A protein surface made mostly of loops and polar side chains poses an awkward chemical problem. Its charges and hydrogen-bonding groups are already comfortable in water, so a binder has to compensate for the water it displaces, with only scattered hydrophobic groups to help. Here that surface belongs to a putative cytotoxic protein from Oxalobacteraceae, possibly a single domain of it, and the binder is a 113-residue nanobody.

Target sequence: MVQIPKPVPSFLDSCDKIKVQGAQQVWASRDRNNYYTWDSLHGEIEGFDKRGRHLGAFHAQSGEQTKEAVKGRKINV

Starting nanobody: QVQLQESGGGLVQPGGSLRLSCAASGTISDDKPYGWYRQAPGKERELVASIFGPGTTVYAESVEGRFTISRDNVKNTLYLQMNSLKPEDTAMYYCRDNFRGSWGQGTQVTVSS

Every structure and binding effect described here is a computational prediction, and none is an experimental measurement. Residues are numbered sequentially along each chain, without an antibody numbering scheme. Each round mutates the working design, the best nanobody so far, and is judged against it. At the outset, the model cannot place the nanobody on the target reliably.

## Round 1: D31L + N98L

With D31L + N98L, predicted affinity falls. Two polar side chains, in the nanobody's CDR1 and CDR3 loops, become hydrophobic leucines. Neither version has a reliable binding mode, so the loss cannot be traced to a contact or to either mutation.

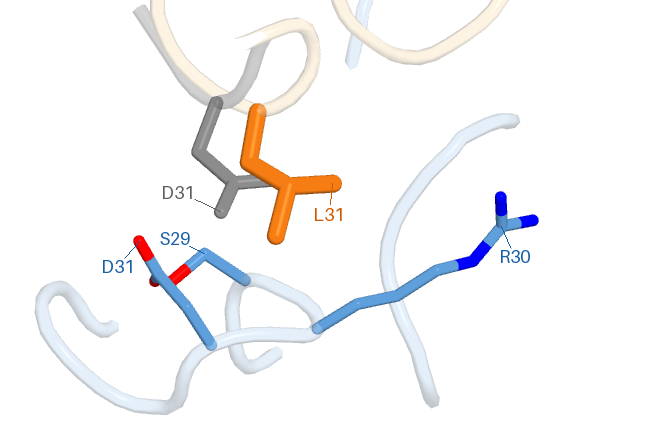
D31L near target Ser29, Arg30 and Asp31, with the old side chain in gray, the new one in orange and target residues in blue. Each close-up shows one of several predicted models, with close polar atoms joined by dashes; a bond that most other predictions lack is treated as absent in the text.

## Round 2: G53K + P54I

G53K + P54I is disfavored by the calculation. In CDR2, a flexible glycine becomes a long, positive lysine and a rigid proline becomes a branched isoleucine. Both could reshape the loop, but the nanobody's placement remains too uncertain to say.

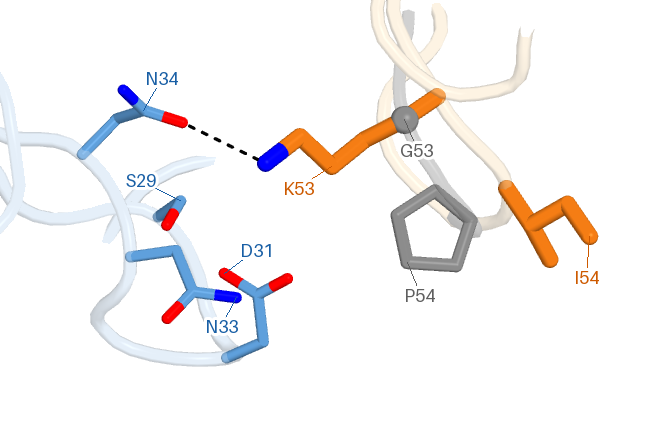
G53K + P54I, with the old binder overlaid on the new pose, near target Ser29, Asp31, Asn33 and Asn34.

## Round 3: N98Q

N98Q leaves predicted affinity essentially unchanged. Glutamine keeps the neutral amide of this CDR3 residue and extends it by one carbon. No dependable interface appears, and Asn98 stays.

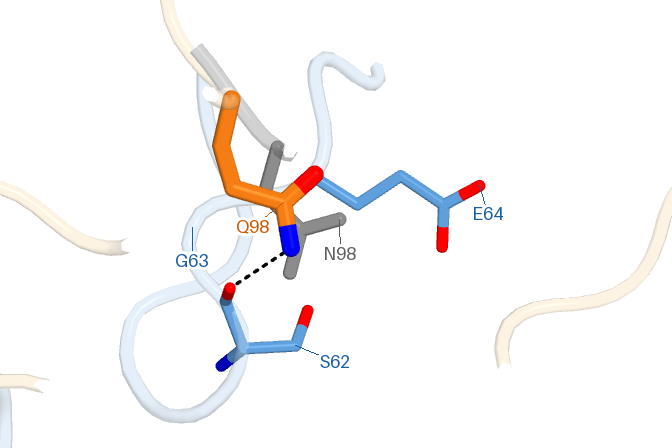
N98Q beside target Ser62, Gly63 and Glu64.

## Round 4: D31E

D31E is computed to be roughly neutral. The CDR1 side chain keeps its negative charge and gains a little reach, but the binding mode is still unresolved. The starting sequence remains the working design.

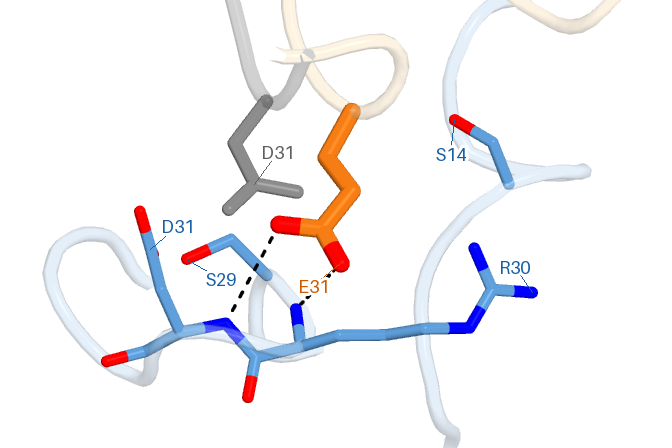
D31E with target Ser14, Ser29, Arg30 and Asp31.

## Round 5: P33E + R96S

P33E + R96S gives a predicted loss. The pair adds a negative charge to CDR1, removes a positive one from CDR3 and frees the backbone from a proline ring. There are no trustworthy contacts to show which of these matters.

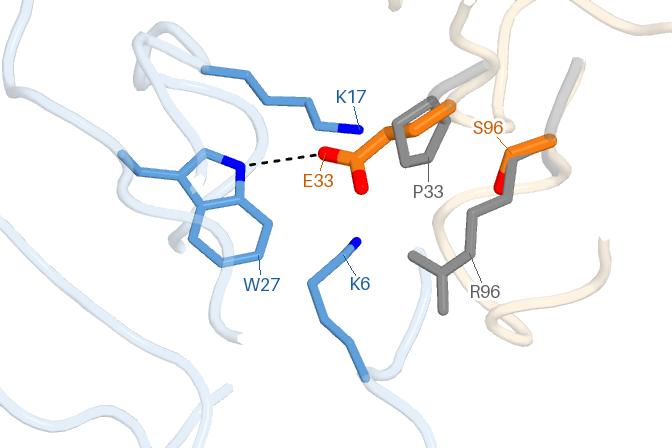
P33E + R96S, with the old binder overlaid on the new pose, near target Lys6, Lys17 and Trp27.

## Round 6: N98E

The N98E variant is expected to be a weaker binder. Glutamate is about the size of the glutamine tolerated in round 3, which suggests that negative charge is the difficulty at this CDR3 position. The model offers no settled complex to check that against.

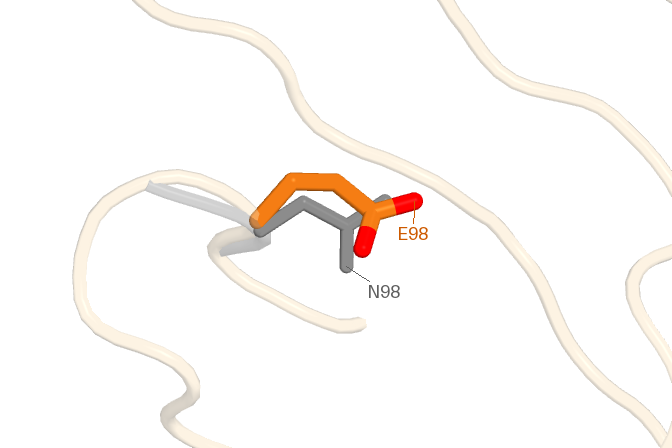
N98E, with no target residue close enough to be drawn.

## Round 7: T56I

With T56I, predicted affinity rises. The nanobody now has a defined binding mode, with Ile56 of CDR2 resting against Asp13 and Ser14 in a helical stretch of the target.

Isoleucine keeps threonine's branched shape but replaces its hydroxyl with an ethyl group. Even polar target residues have carbon atoms to lean on, and the larger, greasier side chain plausibly covers them without having to strip water from a hydroxyl of its own. T56I joins the working design.

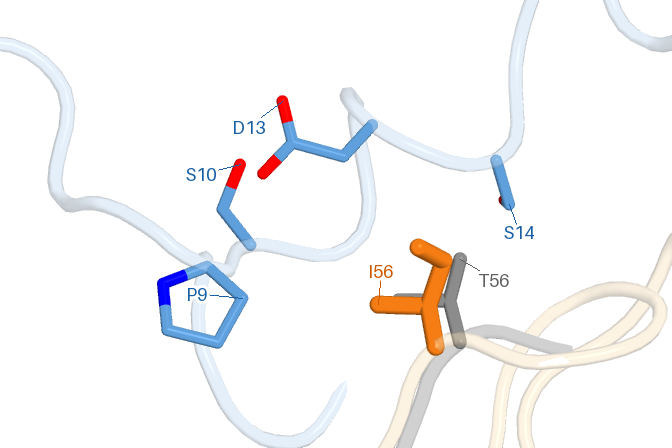
T56I alongside target Pro9, Ser10, Asp13 and Ser14.

## Round 8: P54Y

P54Y brings a large predicted gain. Pro54 in CDR2 had no consistent contact with the target, whereas Tyr54 lies against target Ser14 and Arg30 and hydrogen bonds to Asp16. Tyrosine seems well suited to such a polar patch, offering a broad ring for packing and a hydroxyl at its tip.

CDR1 adjusts too. The nanobody's Asp30 forms a salt bridge and a backbone hydrogen bond with target Arg30, and its Lys32 pairs with target Asp31. The nanobody's own Asp31 lets go of target Ser29 and Asp31. P54Y is carried forward.

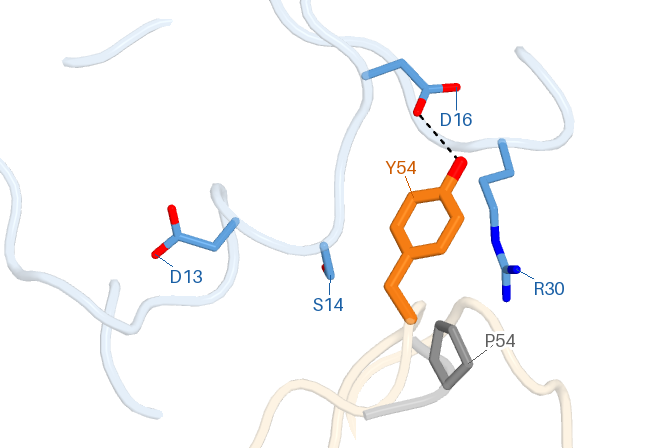
P54Y among target Asp13, Ser14, Asp16 and Arg30.

## Round 9: F52L

F52L is computed to be unfavorable. Leucine at this CDR2 position touches the same four target residues as phenylalanine: Ser10, Phe11, Gln61 and Ser62. Elsewhere, the nanobody's Tyr37, Ile56 and Phe99 pick up contacts with target Glu64, Pro9 and Tyr36, respectively, while both CDR1 salt bridges and the Asp30 hydrogen bond disappear. That trade may be a poor one, though the contacts give no clear cause. The working design keeps Phe52.

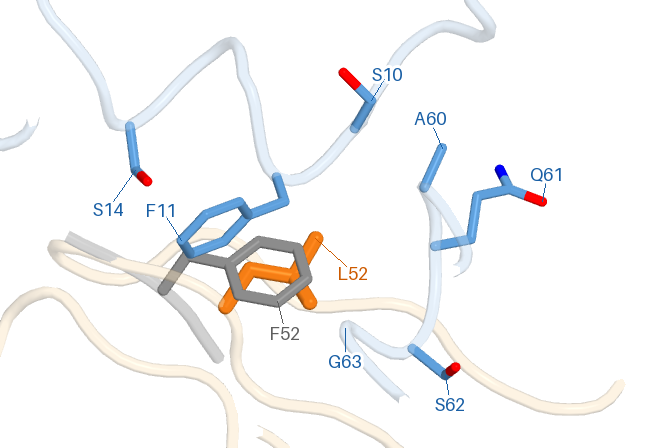
F52L with target Ser10, Phe11, Ser14 and the stretch from Ala60 to Gly63.

## Round 10: F52L + R100H

F52L + R100H is favored by the calculation. Leu52 again meets the same four target residues, and now its backbone also hydrogen bonds to target Ser14. The nanobody's Asp31 regains its contacts with target Ser29 and Asp31. The CDR1 interactions lost in round 9 are lost here too, so they cannot alone explain that result.

The only sequence difference from round 9 is R100H in CDR3, which therefore tips the balance when Leu52 is present. Yet neither Arg100 nor His100 keeps a contact with the target. The effect may be indirect, through loop shape or reduced positive charge. Both mutations enter the working design.

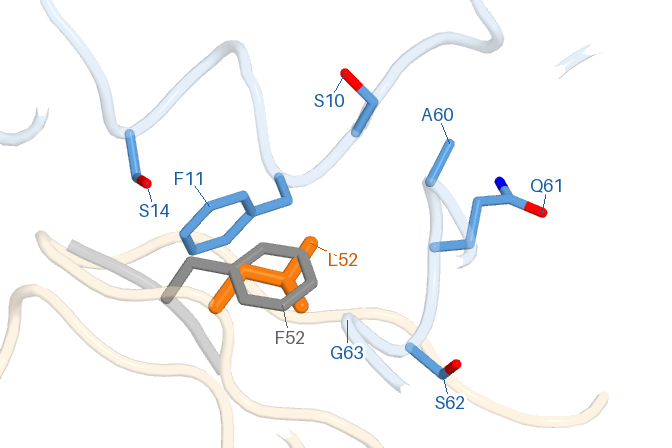
The F52L mutation of this pair, near target Ser10, Phe11, Ser14, Gln61 and Ser62.

## Round 11: P33L + S50T

Predicted affinity falls sharply with P33L + S50T. In CDR1, Pro33 touched target Phe11 and Gly63, but leucine keeps only Phe11. In CDR2, Ser50 hydrogen bonded to the backbone of target Gln61, while threonine merely grazes Gly63.

The whole nanobody shifts. Its Asp31 leaves target Asp31 for Cys15 and Tyr36, and its Lys32 forms a salt bridge with target Asp31. Both mutations add bulk, so crowding is a reasonable guess, but their effects cannot be separated.

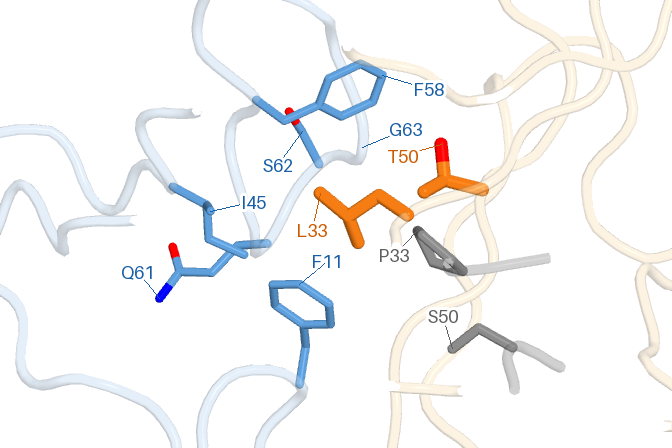
P33L + S50T with target Phe11, Ile45, Phe58, Gln61, Ser62 and Gly63.

## Round 12: L52V

L52V produces a large predicted loss. Valine retains target Phe11 and Ser62 and the backbone hydrogen bond to Ser14, but no longer reaches Ser10 or Gln61. The nanobody's Tyr54 also loses its packing against target Ser14. Position 52 apparently needs enough length to span two target segments, which leucine and phenylalanine have and valine lacks.

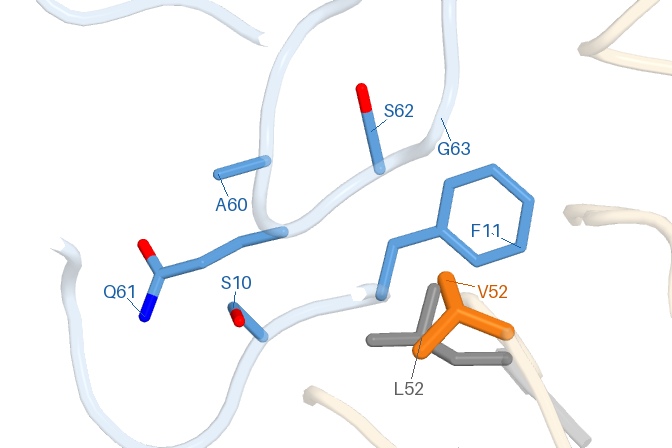
L52V between target Ser10 and Phe11 and the stretch from Ala60 to Gly63.

## Round 13: P33T + Y54S

P33T + Y54S is strongly disfavored by the calculation, and the model can no longer settle on a binding mode. Two rings give way to small hydroxyl-bearing side chains: Pro33, which sat against target Phe11 and Gly63, and Tyr54, which covered Ser14 and Arg30. Losing the tyrosine probably hurts, given round 8, but either mutation could contribute.

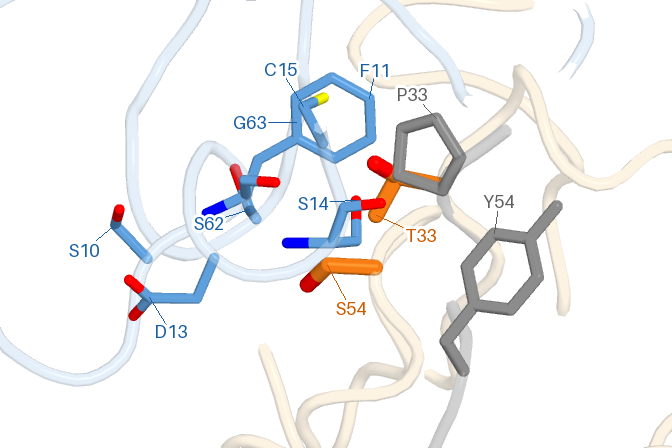
P33T + Y54S, overlaid on the earlier design's pose, near target Phe11, Asp13, Ser14, Ser62 and Gly63.

## Round 14: D31S + L52Y

The D31S + L52Y variant is expected to be a much weaker binder. Ser31 removes a close approach between two negative charges and still hydrogen bonds to the backbone of target Asp31, but gives up Ser29 and Arg30. Tyr52 keeps leucine's four packing partners and trades the Ser14 hydrogen bond for bonds to the backbone of target Gln61 and Ser62.

The nanobody's Ser50 and Val58 both lose target Gln61, although Tyr54 bonds to target Asp16 and Phe99 reaches Asn34. The bulky tyrosine may be displacing its neighbors, but D31S could share the blame. New hydrogen bonds do not guarantee a predicted gain.

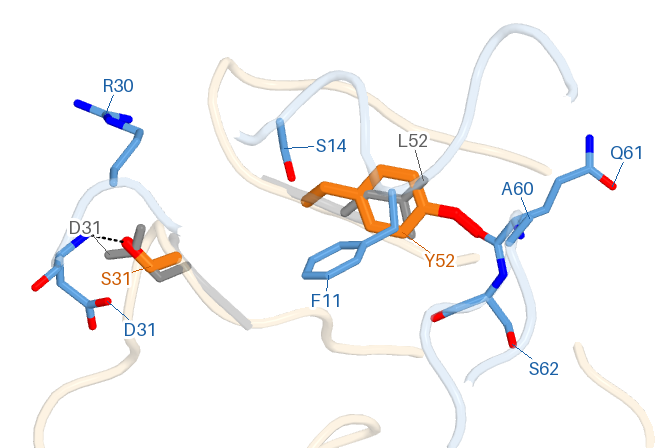
D31S + L52Y with target Phe11, Ser14, Arg30, Asp31, Gln61 and Ser62.

## Round 15: R96A + N98D

R96A + N98D causes a steep predicted loss and leaves the nanobody without a reliable placement. Both original CDR3 residues touched target Glu64, with Arg96 forming a salt bridge to it and Asn98 also hydrogen bonding to the backbone of target Ser62.

The pair removes the glutamate's positive partner and puts a negative charge beside it. Repulsion is a likely explanation, consistent with N98E in round 6, though neither mutation is isolated here.

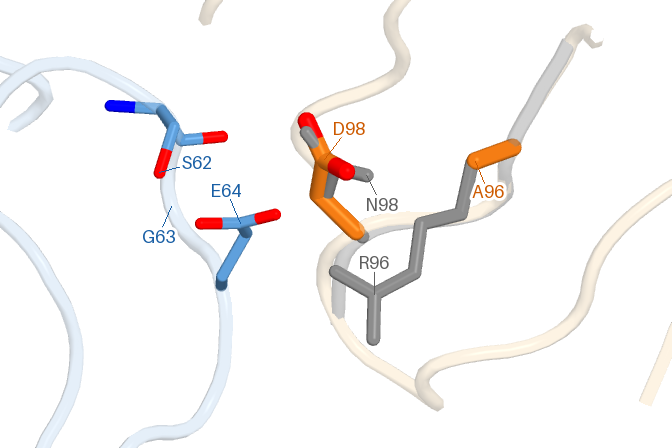
R96A + N98D, overlaid on the earlier design's pose, beside target Ser62, Gly63 and Glu64.

## Round 16: P33S

P33S is computed to be highly unfavorable. Serine still touches target Gly63 and adds a hydrogen bond to the backbone of Ser62, but loses Phe11. The nanobody's Tyr37 also stops packing against target Glu64, and its Ser50 and Leu52 lose their hydrogen bonds, while Phe99 gains target Asn34.

Proline probably does two jobs, presenting a compact nonpolar ring to Phe11 and holding CDR1 in shape. That would fit the predicted losses with glutamate, leucine and threonine here, although each came with a second mutation.

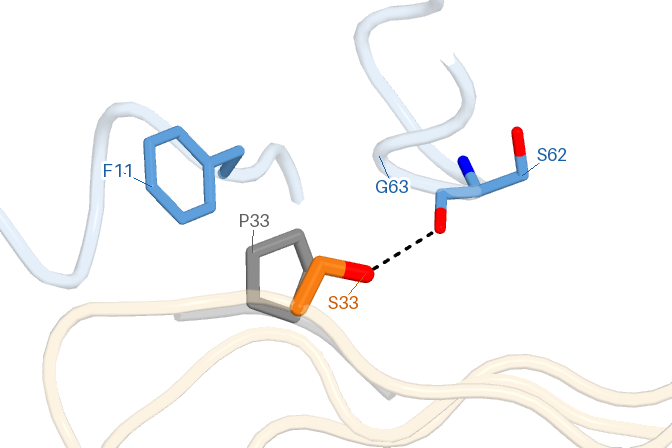
P33S next to target Phe11, Ser62 and Gly63.

## Round 17: Y54P + I56T

With Y54P + I56T, which restores two starting residues in CDR2, predicted affinity falls. Pro54 keeps target Arg30 but loses Ser14. Ile56 sat firmly against target Pro9, Asp13 and Ser14, and threonine only brushes these and Ser10. The nanobody's Asp31 gains packing against target Arg30. As rounds 7 and 8 suggested, the larger side chains seem to cover this patch better.

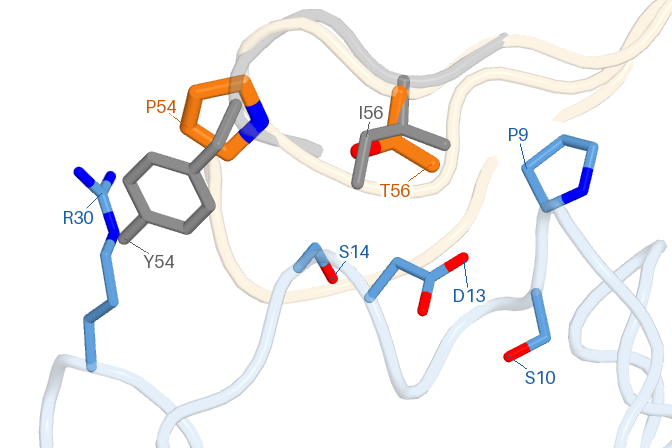
Y54P + I56T with target Pro9, Ser10, Asp13, Ser14 and Arg30.

## What this target wants

The best design overall is the one from round 10, carrying F52L + P54Y + T56I + R100H. It has a confidently modelled interface and is expected to be a much stronger binder than the starting nanobody.

Final nanobody: QVQLQESGGGLVQPGGSLRLSCAASGTISDDKPYGWYRQAPGKERELVASILGYGITVYAESVEGRFTISRDNVKNTLYLQMNSLKPEDTAMYYCRDNFHGSWGQGTQVTVSS

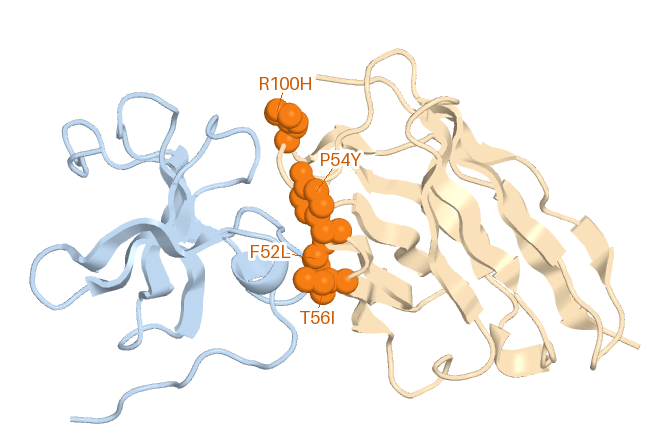
The whole final complex, with the target in pale blue, the binder in pale orange and side chains that differ from the start as orange spheres.

The predictions favor a CDR2 that covers the target around Ser14 with substantial side chains: tyrosine at 54 and hydrophobic isoleucine at 56. Position 52 needs a nonpolar residue long enough to bridge target Ser10 and Phe11 to Gln61 and Ser62. Leucine is preferred over the starting phenylalanine only when accompanied by His100, whose role remains unexplained.

Nearby, the calculation favors keeping the nanobody's Pro33 against target Phe11, and Ser50 and Asp31 supply hydrogen bonds to the target backbone. Target Glu64 is met by a positive Arg96, a neutral amide at 98 and the framework's Tyr37. The nanobody's Phe99, never mutated, lies against the hydrophobic target residues Tyr36, Leu55 and Phe58.

The predictions argue against replacing Pro33, shortening position 52 to valine, shrinking 54 and 56, or making CDR3 more negative near Glu64. They also advise caution with polar substitutions that gain a hydrogen bond while disturbing the contacts around them.